Engineer: A histidine on one strand of this target has leucines and a valine for neighbors. The protein is a Nudix hydrolase domain-containing protein from Microscillaceae, and the binder is a nanobody, numbered sequentially.

The target is: MPPNFRLKAFCLLLRDNQMLLSKHFDKNRNDYFVRPLGGTVEFQERSEDTLRREINEEIGAEIIEPQLVTVMEDIFDYRGEPYHDVVFLYHAKFADASWYQKDDIVCTEMDGAVFPTYWLSLEEIKENGYRLVPDGLEAVLKNTLLS

The starting nanobody is: QVQLVESGGGLVQAGDSLRLSCAASGRSPDIVASAWFRQAPGKEREFVAAIQYLDEATYYADSVRGRFTISKDNAKNTVNLRMNSLKSEDTAIYYCAARTTLLPGDLSSPSAYDYWGQGTQVTVSS

Co-folded model of the target and the binder:
């Protein structure tokens, strides 16, 4: 099996001190990780368009005003397979403000897999023992917010 | 769009305390940081304090550190500035500002903020 190179687009959606994150279980590490919504950039697709498509497919929402925050690399093993992701990290807003009032939003991926999503603060992530991914995301957030 | 309205200004004596409040309306969950700036007559607008929403980190100009406190009230959707031990040098119009982007920026710079209130006058008599 060839190595997995992927271009990913992830969307930071923020509510006060919370981020909208999907929750996943890693069987090999025996832990939970949380990540922003988004997905794989398809061939000939711009990462901004990936972001709009994935958010709509996963939760049925429309986003506006996407802004590229940074590009990250994420090199990891998952379920016995090596990955090398280039992540386009965006900040965007919901077009429909009612989404900011929703809790326990369900994320549905293309293959029908369903994941819970939560509005989580950095403190709540640590209190629950969740791993925030991609690795380095917390540092990016703190550096982006510094004066 | 975001609309910001300041309140709580007025005339006070040196040594007094005052509390300013900034109410945000519209799409306020989009705000990622808020700040207070002030402008005395004939001077440029200067940074007073800022708060980043995600990590709740606070920042202060040296001239107000230890005397002023910025805070966020999520229930009321307001950002407040508690001003203690006021001095005549604190006399200014105080402006609330809001930032809605995560792009890198200097939070002490007016250019970091997308929305501004109309200001409220604070006058400290000696």
């Amino acid at each position: 099996m060839p190595p997995n190179f992927r271009l990913k687009a992830f969307c930071l959606l923020l509510r006060d001190n919370q981020m909208l994150l999907s929750k996943h279980f890693d069987k090999n590490r025996n832990d939970y990780f949380v990540r922003p919504l988004g997905g794989t950039v398809e061939f000939q697709e711009r990462s901004e368009d990936t972001l709009r498509r994935e958010i709509n497919e996963e939760i049925g929402a429309e986003i506006i005003e996407p802004q590229l925050v940074t590009v990250m690399e994420d090199i990891f093993d998952y379920r016995g397979e090596p990955y090398h992701d280039v992540v386009f990290l965006y900040h965007a807003k919901f077009a429909d403000a009612s989404w900011y009032q929703k809790d326990d939003i369900v994320c549905t991926e293309m293959d029908g897999a369903v994941f819970p999503t939560y509005w989580l603060s950095l403190e709540e992530i640590k209190e629950n023992g969740y791993r925030l991914v991609p690795d380095g995301l917390e540092a990016v957030l703190k550096n982006t917010l510094l004066s | 769009q975001v609309q910001l309205v300041e309140s709580g200004g007025g005339l006070v004596q040196a040594g007094d305390s005052l509390r300013l409040s900034c109410a945000a309306s519209g799409r306020s969950p989009d705000i990622v940081a808020s700040a207070w700036f002030r402008q005395a007559p004939g001077k440029e607008r200067e940074f007073v304090a800022a708060i980043q929403y995600l990590d709740e980190a606070t920042y202060y100009a040296d001239s107000v550190r230890g005397r002023f406190t910025i805070s966020k009230d999520n229930a009321k959707n307001t950002v407040n500035l508690r001003m203690n031990s006021l001095k005549s040098e604190d006399t200014a119009i105080y402006y609330c500002a809001a930032r809605t982007t995560l792009l890198p920026g200097d939070l002490s710079s007016p250019s970091a903020y997308d929305y501004w209130g109309q200001g409220t006058q604070v006058t400290v008599s000696s």

Analyst: Every structure and every shift in binding here is a computational prediction, unconfirmed by measurement. Each variant is compared with the reference, the best design so far.

Engineer: What about threonine 100 to valine, threonine 101 to isoleucine and leucine 103 to valine, in CDR3?

Analyst: Computed binding goes down, and the pose is uncertain. The threonines originally hydrogen-bond to target Lys93 and Gln67. Their replacements lack hydroxyls, which may matter, but the changes cannot be separated.

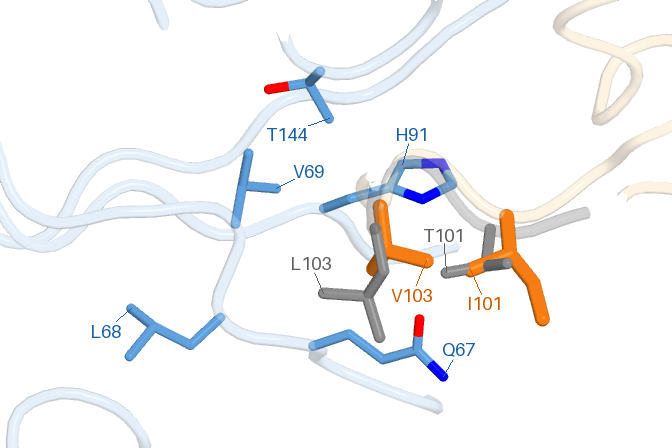
Leucine 103 to valine and threonine 101 to isoleucine near target Gln67, Leu68 and His91, with old side chains gray, new ones orange and target residues blue. Each close-up shows one of several predicted models, with close polar atoms joined by dashes; the text goes by what most predictions agree on, which may be fewer bonds.

Engineer: And aspartate 106 to serine, in the same loop?

Analyst: The predicted effect is negative, with no reliable pose. The aspartate only grazes target Ser147, so its contacts do not explain this.

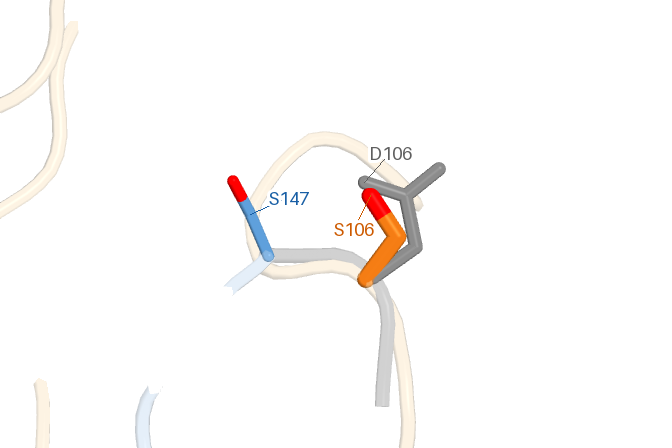
Aspartate 106 to serine near target Ser147, overlaid on the earlier pose.

Engineer: Leucine 103 to valine by itself?

Analyst: Predicted binding is weaker, again with doubtful placement. The leucine brushes target Gln67, Leu68, Val69 and Thr144, light contacts that offer no clear explanation.

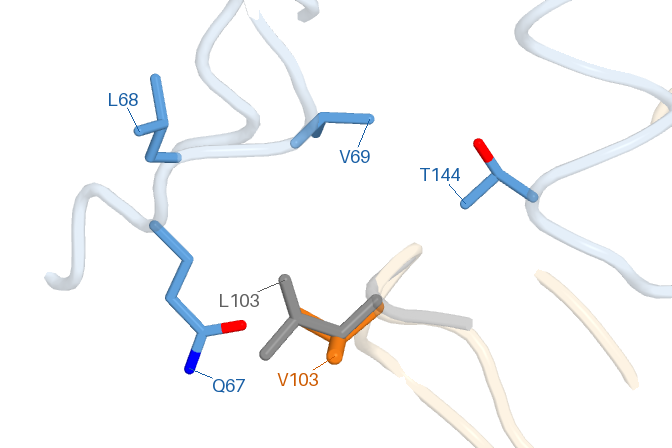
Leucine 103 to valine beside target Gln67, Leu68, Val69 and Thr144.

Engineer: Suppose leucine 103 to valine comes with glycine 105 to valine and, in CDR2, aspartate 55 to leucine?

Analyst: Computed binding goes up sharply, and this becomes the reference. Asp55 hardly reaches target Lys142, whereas Leu55 packs against Leu141, Lys142, Leu145 and Leu146, a largely greasy helical surface that plausibly suits a hydrocarbon better than a charge. Binder Leu54 shifts from target Asn17 onto Leu14 and Met19, Glu56 meets Asn17, and Gln52 releases Leu145. Neither valine makes firm contact, though this variant alone cannot assign credit.

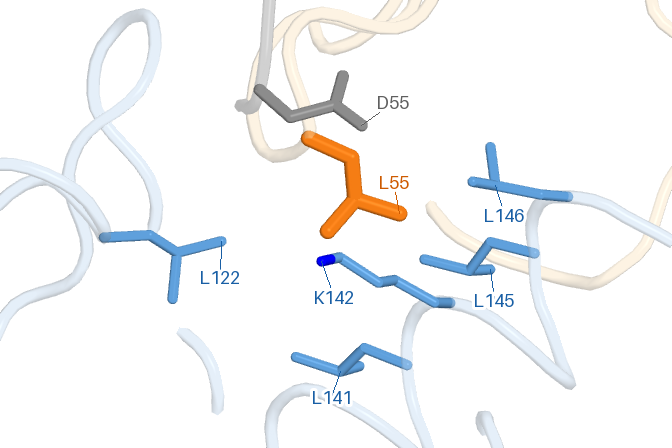
Aspartate 55 to leucine by target Leu141, Lys142, Leu145 and Leu146.

Engineer: How does aspartate 30 to asparagine fare in CDR1?

Analyst: Predicted binding is about the same, so the reference stays. Asparagine still lies against target Lys93 and trades a hydrogen bond to Tyr100 for packing. Binder Leu102 also loses its backbone hydrogen bond to target His91. The negative charge seems dispensable.

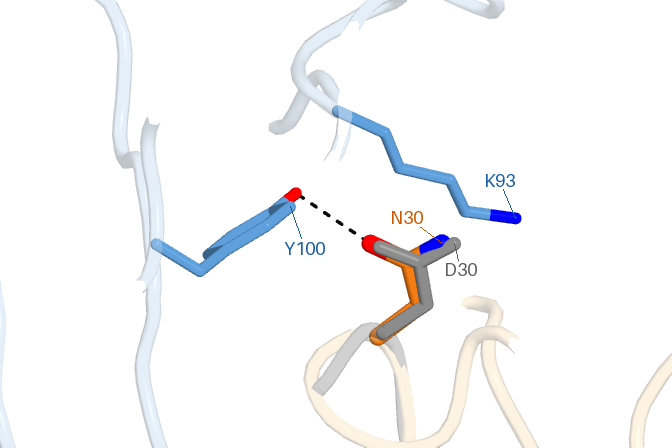
Aspartate 30 to asparagine beside target Lys93 and Tyr100.

Engineer: Aspartate 30 to glutamate, leucine 54 to arginine and threonine 101 to arginine?

Analyst: The combination is computed to be very unfavorable, and no trustworthy pose emerges. Leu54 normally rests on target Leu14 and Met19, where a charge would probably fit poorly. The other changes could also disturb contacts with target Lys93, Tyr100 and Gln67.

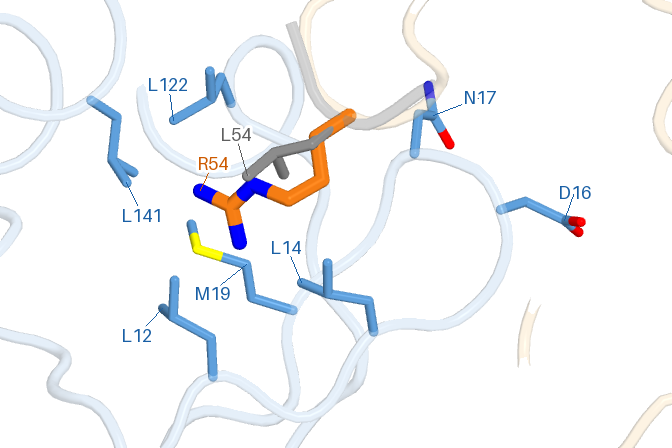
Leucine 54 to arginine near target Leu14 and Met19, overlaid on the earlier pose.

Engineer: What does leucine 55 to threonine do?

Analyst: Predicted binding is much weaker. Threonine keeps target Lys142 but loses Leu141, Leu145 and Leu146. Binder Gln52, Leu54 and Tyr59 pick up those leucines without making up the loss. This isolates position 55 and suggests that it needs hydrophobic reach.

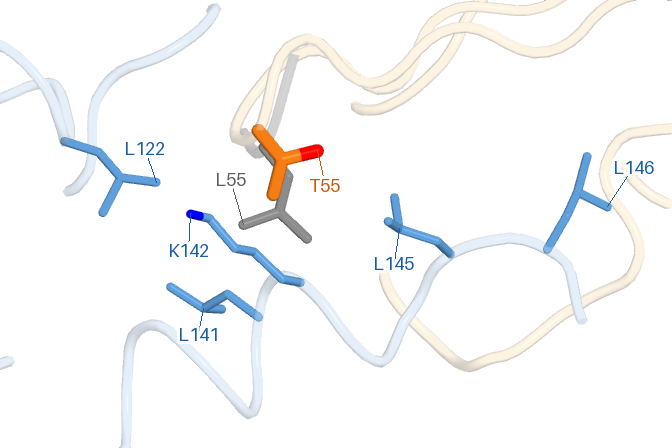
Leucine 55 to threonine by target Leu141, Lys142, Leu145 and Leu146.

Engineer: Take arginine 27 to isoleucine and valine 32 to methionine in CDR1, plus leucine 54 to histidine.

Analyst: Computed binding goes down steeply, with the pose unresolved. Isoleucine cannot reproduce Arg27's side-chain hydrogen bonding, and the reference has a bond from that residue to target Phe94's backbone. Methionine adds bulk near target Leu14 and His91, while histidine brings polarity to Leu14 and Met19. Any could contribute.

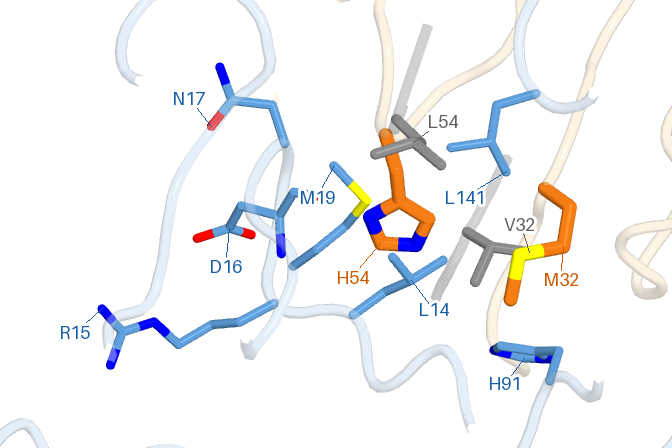
Leucine 54 to histidine and valine 32 to methionine near target Leu14, Met19 and His91.

Engineer: And arginine 27 to asparagine, tyrosine 59 to arginine and threonine 101 to proline?

Analyst: The predicted effect is strongly negative. Asn27 loses the bond to target Phe94, Arg59 gives up the tyrosine's faint contact with Leu145 and Leu146, and Pro101 merely skims Gln67, where threonine packs, and His91. Binder Asp30 gains a salt bridge to target Lys93, apparently too little to compensate.

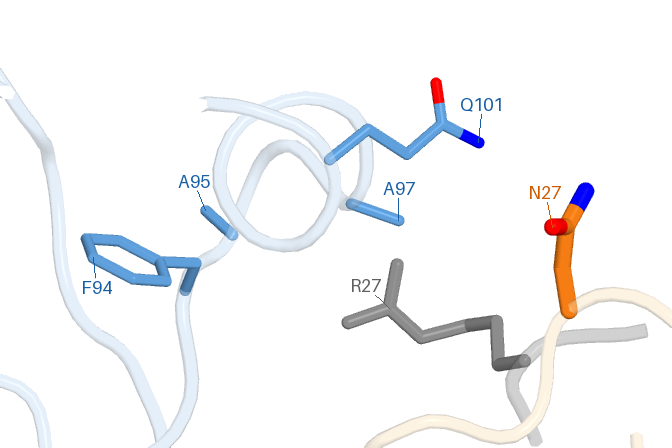
Arginine 27 to asparagine near target Phe94 and Ala95.

Engineer: Valine 32 to lysine, tyrosine 59 to arginine and valine 103 to alanine?

Analyst: Predicted binding is far weaker, and the placement is unreliable. All the original residues touch the target only lightly. New charges near target Leu14, Leu145 and Leu146 may be costly, but no single change is isolated.

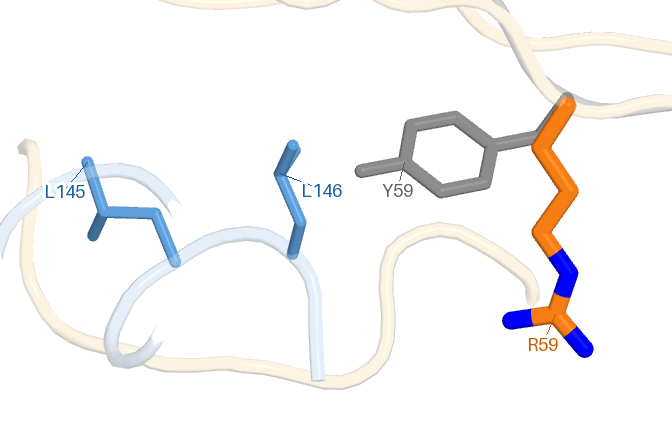
Tyrosine 59 to arginine near target Leu145 and Leu146, overlaid on the earlier pose.

Engineer: What about just valine 32 to serine?

Analyst: It is computed to be unfavorable. Serine loses the valine's light touch on target Leu14 and His91, and binder Leu102's backbone bond to His91 disappears. The Asn30 variant loses that bond harmlessly, so the valine's nonpolar shape may matter more.

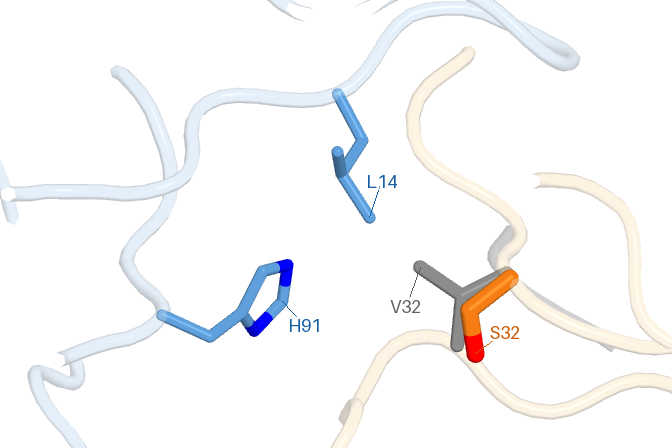
Valine 32 to serine beside target Leu14 and His91.

Engineer: And proline 29 to phenylalanine, in CDR1?

Analyst: Computed binding goes up, making this the new reference. Proline packs only on target Tyr100, while phenylalanine also reaches Arg15 and Asp16. Binder Arg27 adds a hydrogen bond to target Ala95's backbone. The broad ring probably covers surface that proline leaves open.

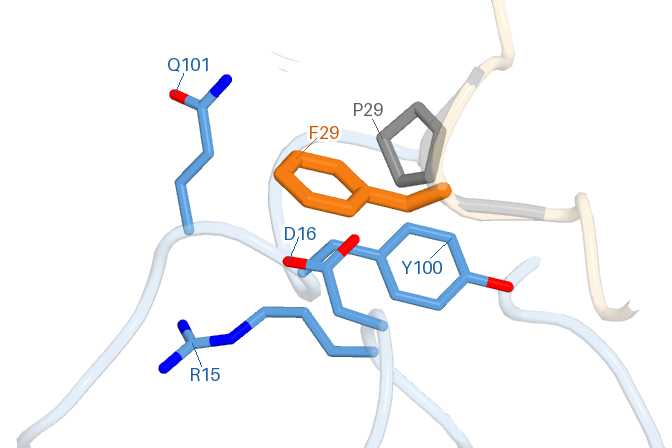
Proline 29 to phenylalanine by target Arg15, Asp16 and Tyr100.

Engineer: Valine 103 to asparagine?

Analyst: The predicted effect is neutral, and Val103 stays. Asparagine loses glancing contacts with target Gln67 and Leu68 and still brushes Leu145, which suggests a peripheral position in this design.

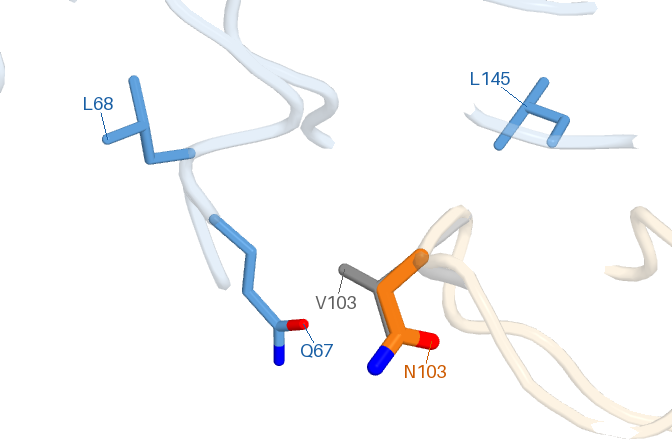
Valine 103 to asparagine near target Gln67, Leu68 and Leu145.

Engineer: Glutamate 56 to glycine, in CDR2?

Analyst: Computed binding holds roughly level, and the reference is kept. The glutamate's hydrogen bond and packing with target Asn17 vanish, as does binder Leu55's contact with Leu141. An exposed polar bond may gain little over bonding to water.

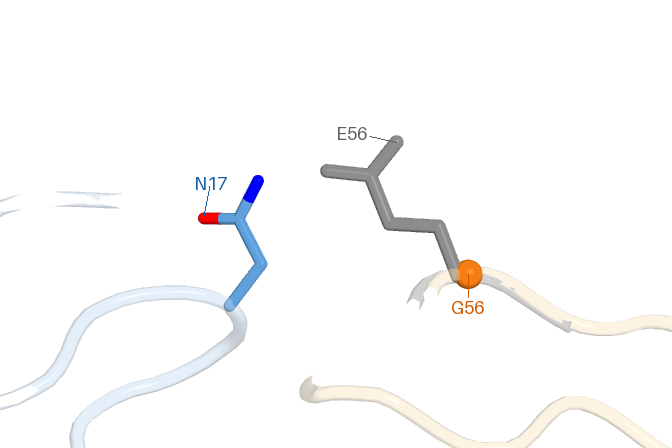
Glutamate 56 to glycine beside target Asn17.

Engineer: How about aspartate 30 to serine, leucine 55 to valine and leucine 102 to alanine?

Analyst: The predicted effect is negative. Ser30 keeps target Lys93 but loses the Tyr100 bond. Val55 retains Lys142 and Leu146 while losing Leu141 and Leu145. Ala102 holds His91 but no longer reaches Leu14 or Leu145. Binder Val32 and Gln52 move onto those last leucines, yet the smaller side chains probably leave the surface underfilled.

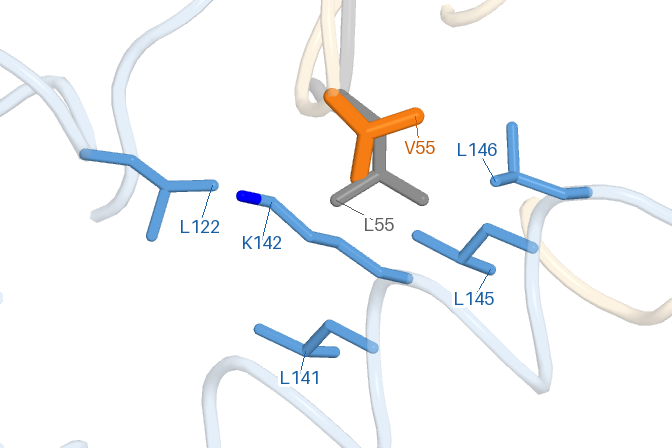
Leucine 55 to valine by target Leu141, Lys142, Leu145 and Leu146.

Engineer: Tyrosine 53 to tryptophan, leucine 55 to isoleucine and leucine 102 to phenylalanine?

Analyst: Predicted binding is essentially unchanged, so none is carried forward. Trp53 packs on target Asp16 as tyrosine does. Phe102 keeps the leucine's contacts and adds Leu12, Leu141 and Thr144, but Ile55 retains only Lys142. Binder Phe29 also leaves target Arg15 and Asp16 for Ala97. Gains and losses may cancel.

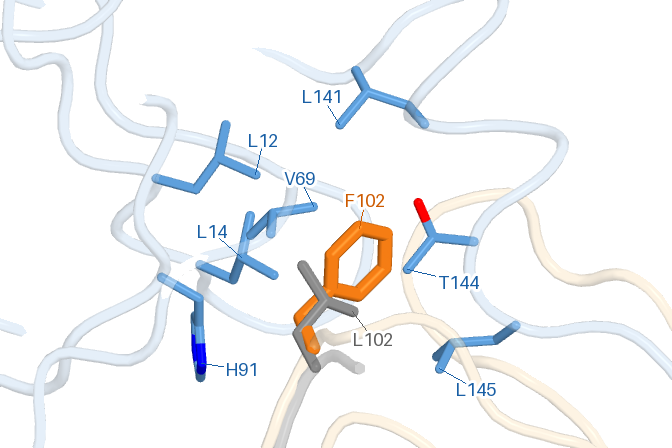
Leucine 102 to phenylalanine among target Leu12, Leu14, His91, Leu141, Thr144 and Leu145.

Engineer: And tyrosine 53 to arginine?

Analyst: Computed binding goes down. Arginine packs on target Asp16 without forming a salt bridge, while binder Phe29 loses Asp16 and Leu55 loses Leu141. An aromatic ring may support its neighbors better.

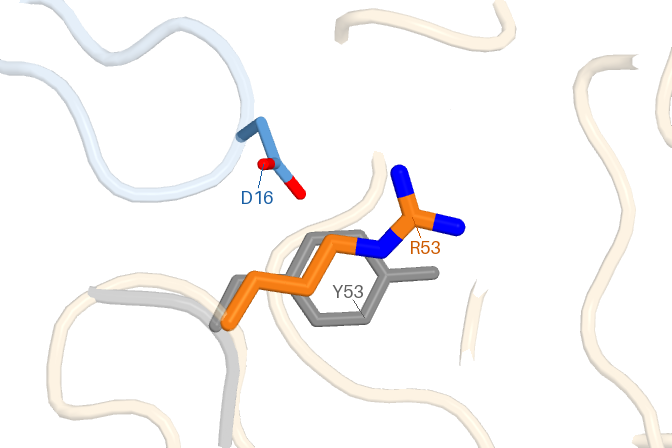
Tyrosine 53 to arginine beside target Asp16.

Engineer: Which design comes out best overall?

Analyst: The one carrying proline 29 to phenylalanine, aspartate 55 to leucine, leucine 103 to valine and glycine 105 to valine. Its predicted binding is much stronger than the start's, and its interface is modelled with confidence.

Its sequence is: QVQLVESGGGLVQAGDSLRLSCAASGRSFDIVASAWFRQAPGKEREFVAAIQYLLEATYYADSVRGRFTISKDNAKNTVNLRMNSLKSEDTAIYYCAARTTLVPVDLSSPSAYDYWGQGTQVTVSS

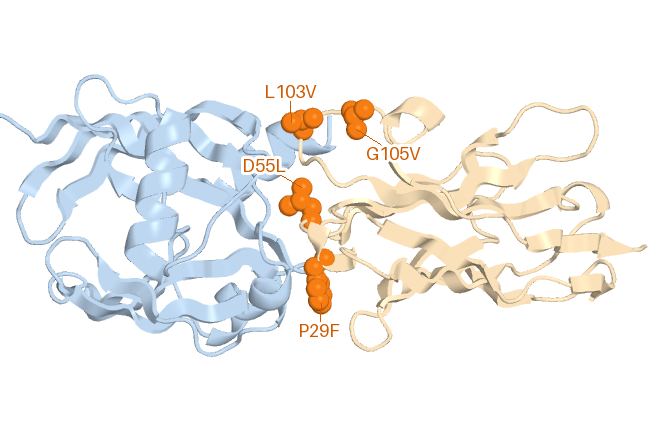
The final complex, with the target pale blue, the binder pale orange and side chains that differ from the start as orange spheres.

Engineer: What does this target want from a binder?

Analyst: The predictions favor hydrophobic coverage, most clearly binder Leu55 on the target helix bearing Leu141, Leu145 and Leu146, and Phe29 across target Arg15, Asp16 and Tyr100. Binder Leu54 covers target Leu14 and Met19, and Leu102 covers Leu14, His91 and Leu145, though neither is changed alone. The predictions also favor a small nonpolar residue at binder position 32 and an aromatic at 53.

Around this core, binder Arg27 bonds to the target backbone at Phe94 and Ala95, Thr100 bonds to Lys93, and framework Lys72 forms a salt bridge with Asp16. Binder positions 30, 56 and 103 show some tolerance. The predictions argue against short or polar side chains at 55, serine at 32 and arginine at 53 and, less certainly, against charges facing the target's leucines.